# A nanobody against the N-terminal domain of a nucleotide-sugar dehydrogenase

A lysine on one of the target's helices stands out in this site, with aromatic and charged residues of the starting nanobody gathered around it. The target is a bacterial UDP-glucose/GDP-mannose dehydrogenase N-terminal domain-containing protein, possibly represented here by a single domain.

Target sequence: MRKISVIGTGYVGLSTGVCLSDMGNTVVCVDKDKDKIDKLKNGQVPIYEPGMDKLLERNCVAGKLAFTTDLEKTVKHTDIIFLAVGTPSNEDGSADLTQVRTAIKNIAKQ

Starting nanobody: EVQLVESGGGVVQPGGSLRLSCAASGFTFSTNIMYWYRQAAGIERELIASIRNERAKYYVDSVKGRFTISRDNSENTMYLQMNSLRAEDTGLYYCAAPRDGFPPDPNNDDYGYWGQGTLVTVSS

Backbone model:
């Protein structure tokens, strides 16, 4: 099984992280939003998805799933990194890749 | 300073029982998942049980039905009740706690806080 980092804890990032941990991987989910991370650390799922709270808790107590704001510490010991940050639209309809580029730059510093 | 102090280890015959305790200090005990690890000679530490609360516990398959993890948040103490002990349960038992939000990892010093261990010997 692999050590996996998931960058971003929106719906996609959280669903991906929970599912990967339930498959037997060791997963750390990273987000800059401290309030969201604090809730997730306490087993509080910030989105409505039936059964996700139980899957999250099961994998947390099994030591397979964790949440943090510390990108540097997380990526230092990771085999695989998933980027789950947003790509919102610009005024002209093109993708705004600022969040993706920022995440890649921060990971490269590691 | 975080301190985890295990006690209750000893020598017991197969089929016997022991109760381990872990006294914790230096962090907010009640909001953290707490862990028991076991290390047999020549083997890496393995997670055997963990607890957030009475509705959120984990056991490795080899101890299910024989071991019971519990905690007393008013005493900052975690317990492991070990029944029907077998020779294969012999080892050093470690209490562990999260460090900076990271669960324990015996291969990564940045992950987790660890006690010094209490020895359990199951022998005829």
């Amino acid at each position: 099984m692999r050590k996996i980092s998931v960058i971003g804890t929106g719906y996609v990032g959280l669903s991906t992280g929970v599912c990967l941990s339930d498959m037997g991987n060791t997963v750390v989910c990273v987000d800059k939003d401290k309030d969201k991370i604090d809730k997730l650390k306490n087993g509080q799922v910030p989105i409505y998805e039936p059964g996700m709270d139980k899957l999250l808790e099961r994998n947390c107590v099994a030591g397979k799933l964790a949440f943090t704001t510390d990108l540097e510490k997380t990526v230092k010991h990771t085999d695989i990194i998933f980027l789950a940050v947003g790509t919102p639209s610009n005024e002209d309809g093109s993708a705004d890749l600022t969040q993706v580029r920022t995440a890649i730059k921060n990971i490269a510093k590691q | 300073e975080v301190q985890l102090v295990e006690s209750g280890g000893g020598v017991v015959q197969p089929g016997g029982s022991l109760r381990l305790s872990c006294a914790a200090s230096g962090f907010t005990f009640s909001t953290n998942i707490m862990y028991w690890y076991r290390q047999a000679a020549g083997i890496e530490r393995e997670l055997i049980a963990s607890i957030r609360n009475e509705r959120a516990k984990y056991y490795v398959d080899s101890v299910k039905g024989r071991f019971t993890i519990s905690r007393d948040n008013s005493e900052n103490t975690m317990y492991l009740q070990m029944n029907s002990l077998r020779a294969e349960d012999t080892g050093l038992y470690y209490c562990a706690a999260p460090r900076d939000g990271f669960p324990p990892d015996p291969n990564n010093d940045d992950y987790g806080y660890w006690g010094q261990g209490t020895l359990v010997t199951v022998s005829s």

Residues are numbered sequentially along each chain, without an antibody scheme. Every structure here is predicted, and every judgment of binding comes from those predictions rather than from measurement.

The lysine is Lys73, and the nanobody's third binding loop, CDR3, covers it along with target Val28, Thr68, Thr74 and His77. CDR1 and CDR2 meet another helix, which carries Glu57, Cys60, Val61 and Ala62. Each mutant is made from the best design so far, the incumbent, and replaces it only if predicted to bind more tightly.

## CDR1 at Cys60 and Val61

The I33Y mutant is predicted to bind much more weakly than the starting design. Tyrosine rests against target Cys60 and Val61, as Ile33 does, but binder Arg52 loses its salt bridge to Glu57 and its hydrogen bond to the Lys41 backbone. The larger ring probably crowds the arginine out of place.

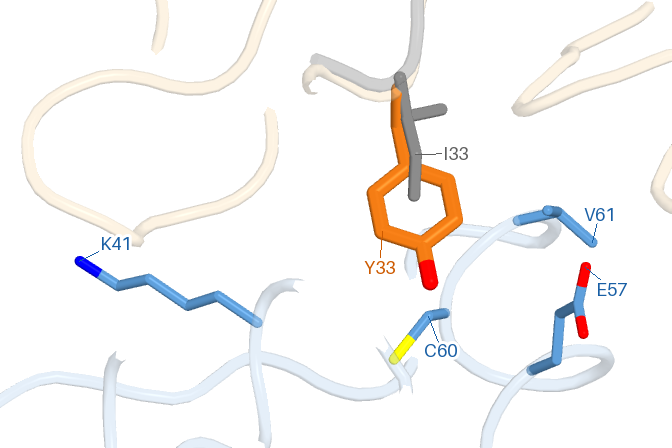
I33Y is shown with the old side chain in gray, the new one in orange, and target Lys41, Glu57, Cys60 and Val61 in blue. Each close-up shows one of several predicted models, with close polar atoms joined by dashes; the description keeps to bonds found in a majority of the models.

With I33W, the nanobody is expected to be a much weaker binder. The structure is too uncertain to assign contacts to the tryptophan, although both results at this position suggest little room for a large ring. Ile33 stays.

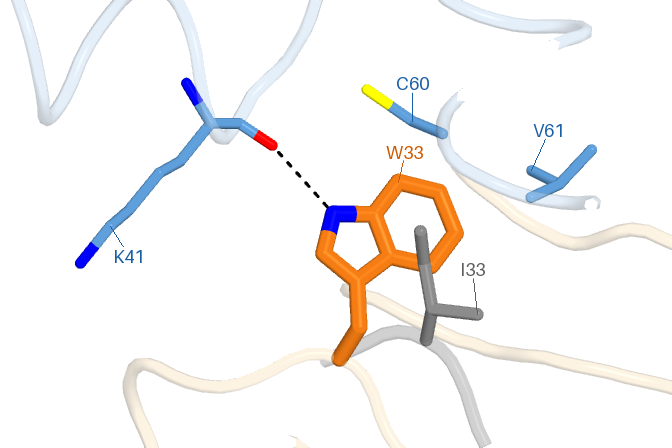
I33W appears beside target Lys41, Cys60 and Val61.

## CDR3 between strands and helix

F102A gives a mutant predicted to bind far more weakly. Phe102 lies against target Val28 and Thr68 on the strands and Lys73 and Thr74 on the helix, whereas alanine only grazes Ala66. A methyl group seems too small to span this surface.

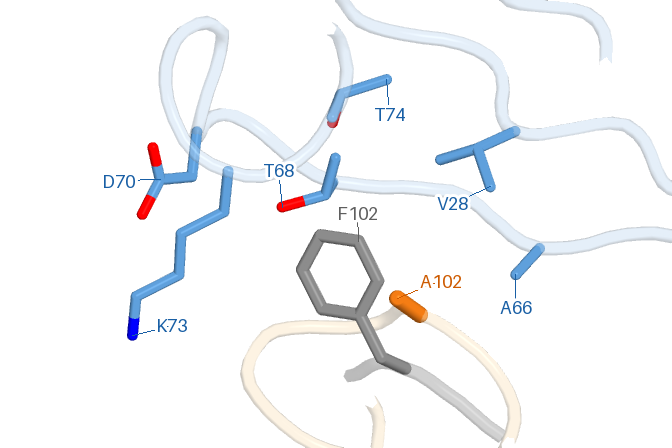
F102A is drawn among target Val28, Ala66, Thr68, Asp70, Lys73 and Thr74.

## CDR1 and CDR2 near Gly63 and Asn42

The Y35F substitution in CDR1 is predicted to make the nanobody bind more tightly. Tyr35 only brushes target Cys60, Val61 and Gly63, while phenylalanine settles against Gly63. Removing the hydroxyl may spare a polar group an unfavorable setting. In CDR3, Tyr111 gains a hydrogen bond to the target's Lys73 backbone, and Asn108 loses contact with His77. This mutant becomes the incumbent.

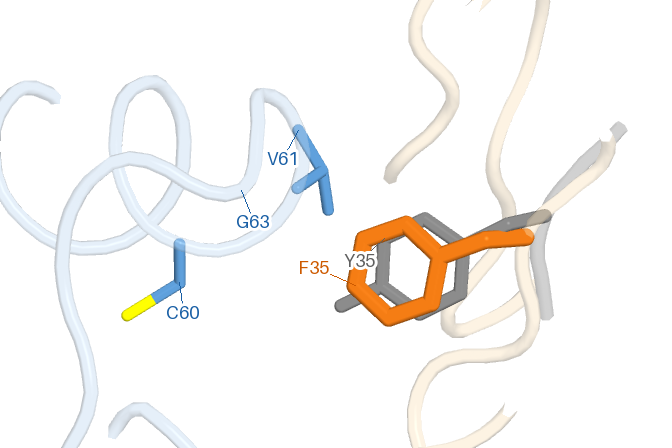
Y35F is shown with target Cys60, Val61 and Gly63.

T31M, also in CDR1, leaves predicted binding about the same. Threonine and methionine both make only glancing contact with target Asn42, so the longer side chain finds no new partner. Thr31 is kept.

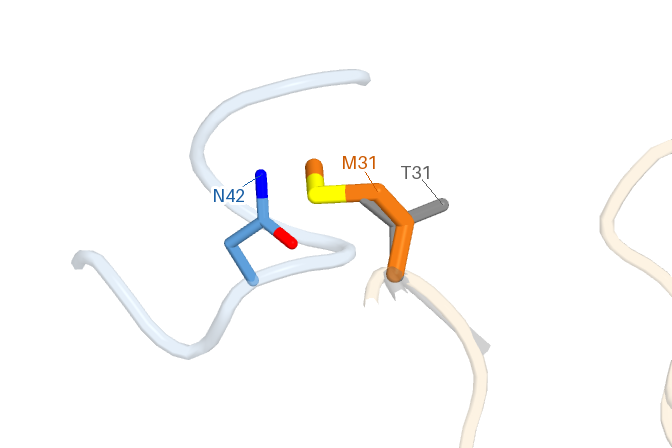
T31M appears next to target Asn42.

In CDR2, R52N is expected to produce a weaker binder. Arg52 forms a salt bridge with target Glu57, lies along Asn42 and hydrogen-bonds to the Lys41 backbone. Asparagine hydrogen-bonds to Glu57 and touches Val61, but it apparently lacks the charge and reach to tie the two helices together. Binder Ile33 also loses contact with Cys60.

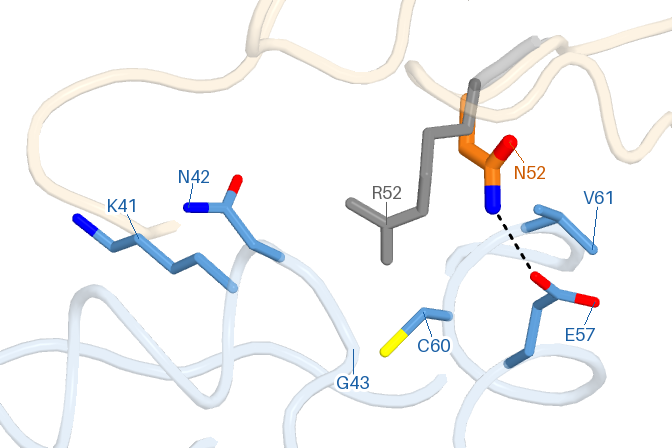
R52N is drawn with target Lys41, Asn42, Glu57, Cys60 and Val61.

## CDR3 beside Lys41

The G101K mutant is predicted to bind much more weakly. Gly101 sits lightly against target Lys41, Ala66, Phe67 and Thr68. Lysine makes fuller contact with Lys41 and Thr68 but brings positive charges together. The hydrogen bond from binder Asp100's backbone to Thr68 disappears, as does that from Tyr111 to Lys73. Repulsion, bulk or both may be responsible.

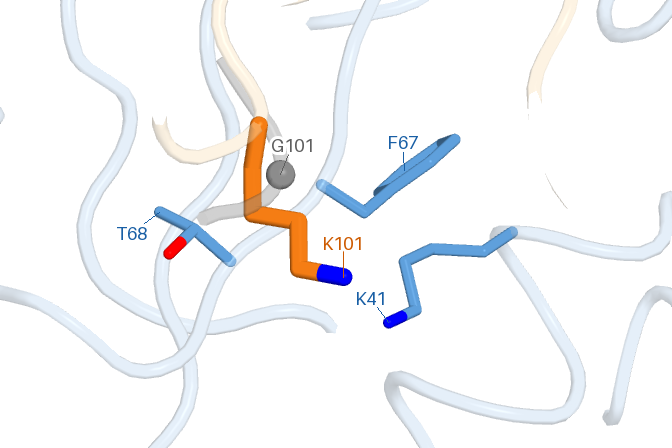
G101K is shown with target Lys41, Phe67 and Thr68.

## The aromatic side chains of CDR2 and CDR3

Y58F is expected to bind about as tightly as the incumbent. Either ring covers target Val61 and Ala62, which suggests that the hydroxyl adds little at this CDR2 position. Tyr58 remains.

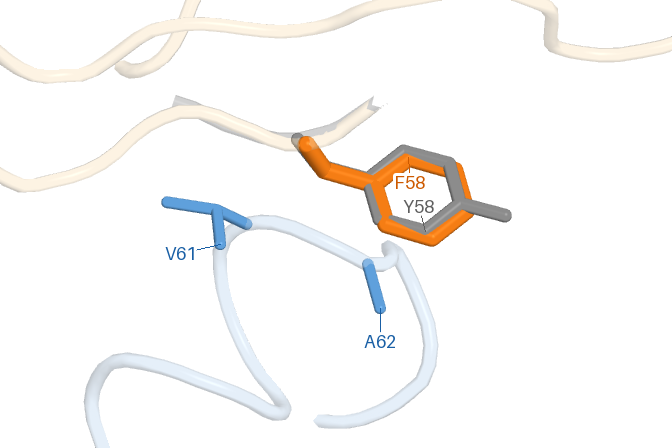
Y58F appears with target Val61 and Ala62.

Making Y111Q in CDR3 yields a nanobody predicted to bind more weakly. Tyr111 leans on target Lys73 and His77 and hydrogen-bonds to the Lys73 backbone, while glutamine scarcely reaches His77. A flexible amide appears to be a poor replacement for a broad ring that holds a hydroxyl in position.

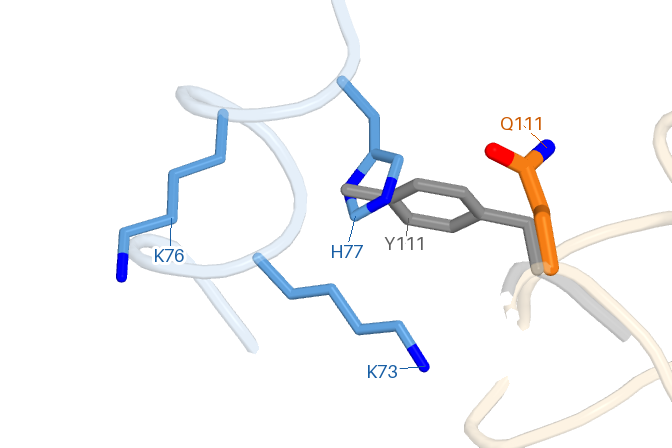
Y111Q is drawn beside target Lys73, Lys76 and His77.

The F102K mutant is expected to be a stronger binder. Lysine keeps the ring's contacts with target Thr68, Lys73 and Thr74, gives up Val28 and His77, and adds a salt bridge to Asp70. Its methylene groups plausibly do some of the ring's packing while its amine reaches the acid.

The surrounding loop adjusts as well. Binder Pro103 now meets Val28 and Asn108 hydrogen-bonds to His77, while Asp100 loses its salt bridge to Lys73 and Tyr111 loses its hold on that residue. The incumbent now carries Y35F and F102K.

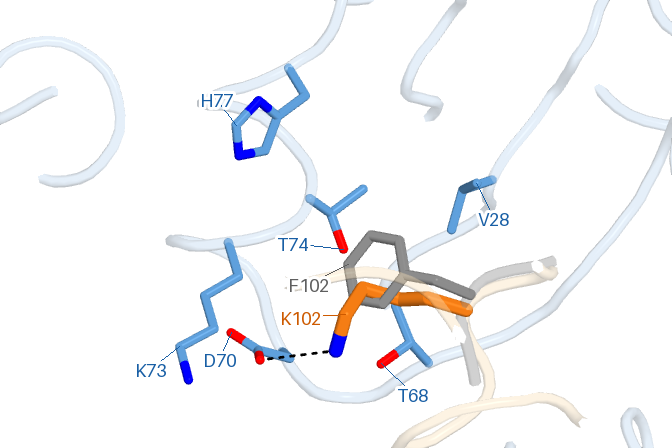
F102K is shown among target Val28, Thr68, Asp70, Lys73, Thr74 and His77.

## CDR3 from Thr68 to His77

With G101E, the design is predicted to bind far more weakly. Glutamate adds what glycine cannot, a salt bridge to target Lys41 and a side-chain contact with Thr68, to which it also hydrogen-bonds. Binder Asp100 regains its salt bridge to Lys73 and escapes the like charge of Asp70. However, Thr68 loses its hydrogen bond with the Asp100 backbone and its contact with binder Lys102. Complementary charge alone does not ensure a predicted gain.

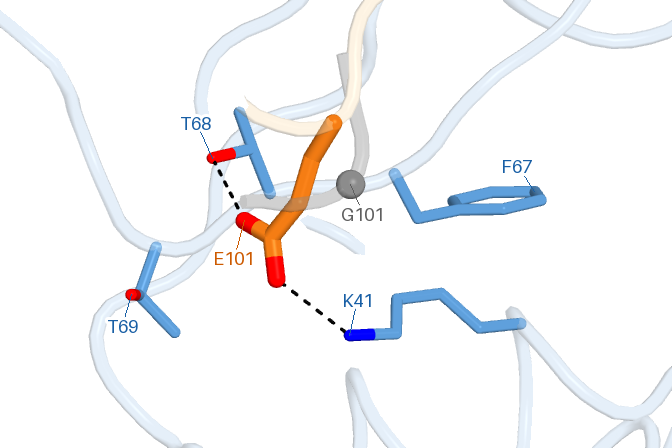
G101E appears with target Lys41, Phe67, Thr68 and Thr69.

G101D makes no appreciable difference to predicted binding. Aspartate also pairs with target Lys41 and hydrogen-bonds to Thr68, and its neighbors suffer the same losses, so the contacts do not explain the gap between the two acids. Taken with G101K, the results suggest that the loop accommodates a short side chain more easily than a long one. Gly101 stays.

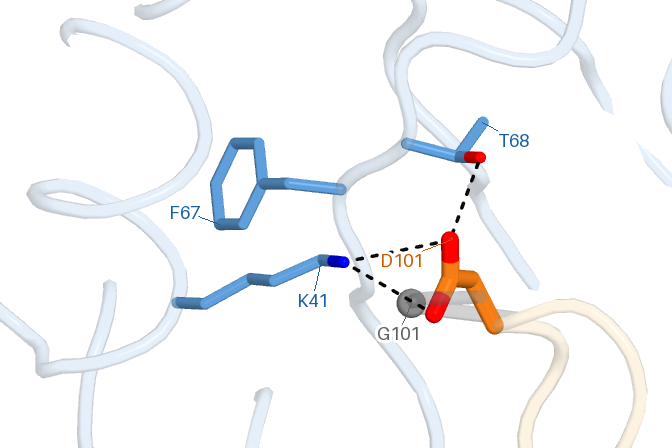
G101D is drawn with target Lys41, Phe67 and Thr68.

A much weaker binder is expected from Y111N. In this incumbent, Tyr111 lies across target Val28, Thr74 and His77 and hydrogen-bonds to the Thr74 backbone, whereas asparagine merely skims Lys3. Despite some new contacts elsewhere in the loop, binder Lys102 loses its salt bridge to Asp70 and Pro103 leaves Val28. The tyrosine may therefore help position its neighbors as well as cover the target.

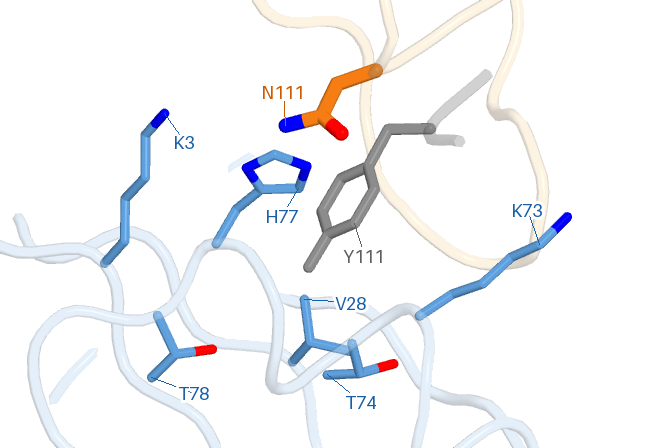
Y111N is shown among target Lys3, Val28, Lys73, Thr74, His77 and Thr78.

## Around Val61

The A56V mutant is predicted to bind about as well as the incumbent. Ala56 in CDR2 touches target Glu57, and valine extends that contact to Val61 without evident benefit. Alanine is retained.

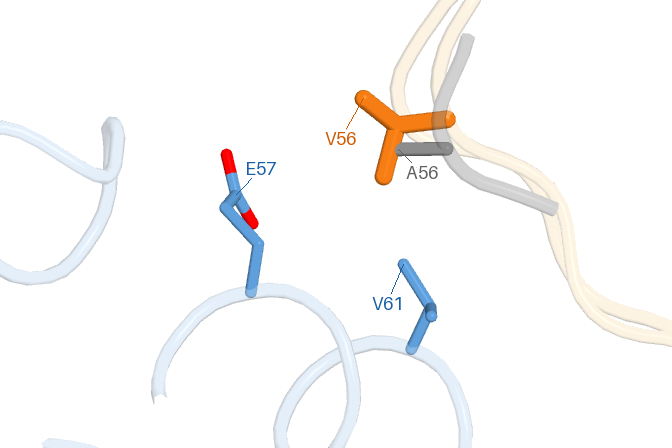
A56V appears beside target Glu57 and Val61.

F35Y, which restores the original CDR1 residue, is predicted to bind more weakly. Here both rings make only marginal contact with target Cys60, Val61 and Gly63, so the contacts offer no explanation. The preference for phenylalanine nevertheless holds with either Phe102 or Lys102 in the binder.

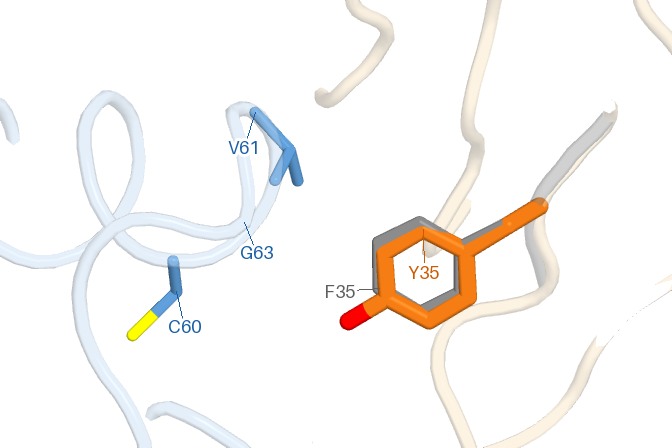
F35Y is drawn with target Cys60, Val61 and Gly63.

## CDR3 at Asp70

The K102N substitution is expected to give a far weaker binder. Asparagine loses the lysine's salt bridge to target Asp70 and its close packing, leaving faint contacts with Val28, Lys73 and Thr74. Binder Pro103, Asn108 and Tyr111 also lose interactions, although Asp100 pairs with Lys73 again. Like alanine, asparagine is probably too short for this position.

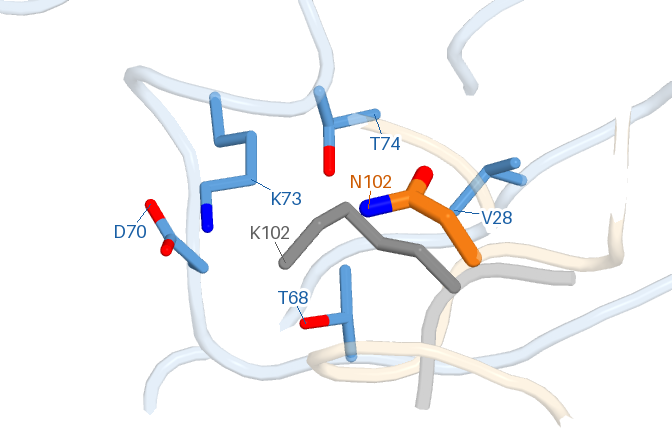
K102N is shown with target Val28, Thr68, Asp70, Lys73 and Thr74.

## The whole interface

The best design carries Y35F and F102K. It is predicted to bind more tightly than the starting nanobody, and its interface is modelled with confidence.

Final sequence: EVQLVESGGGVVQPGGSLRLSCAASGFTFSTNIMFWYRQAAGIERELIASIRNERAKYYVDSVKGRFTISRDNSENTMYLQMNSLRAEDTGLYYCAAPRDGKPPDPNNDDYGYWGQGTLVTVSS

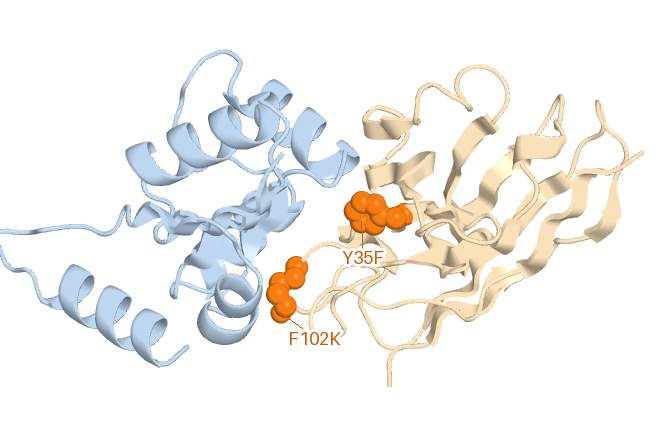
The final complex shows the target in pale blue and the binder in pale orange, with the Y35F and F102K side chains as orange spheres.

The predictions favor a CDR3 that covers the surface from target Val28 and Thr68 to the Lys73 helix. Binder position 102 needs enough length to pack there, and lysine, which also reaches Asp70, is the best residue tried. Position 111 favors tyrosine, for its ring and its hydrogen bond to the target backbone.

Along the Glu57 helix, the models prefer the binder's compact Ile33, its long, positively charged Arg52, and phenylalanine over tyrosine at 35. Either of those rings serves at 58, while 31 and 56 tolerate the substitutions tried without gain.

The predictions argue against large aromatics at 33, asparagine at 52, short side chains at 102 and amides at 111. At 101 they favor glycine or aspartate over a long side chain of either charge, even one that forms a new salt bridge.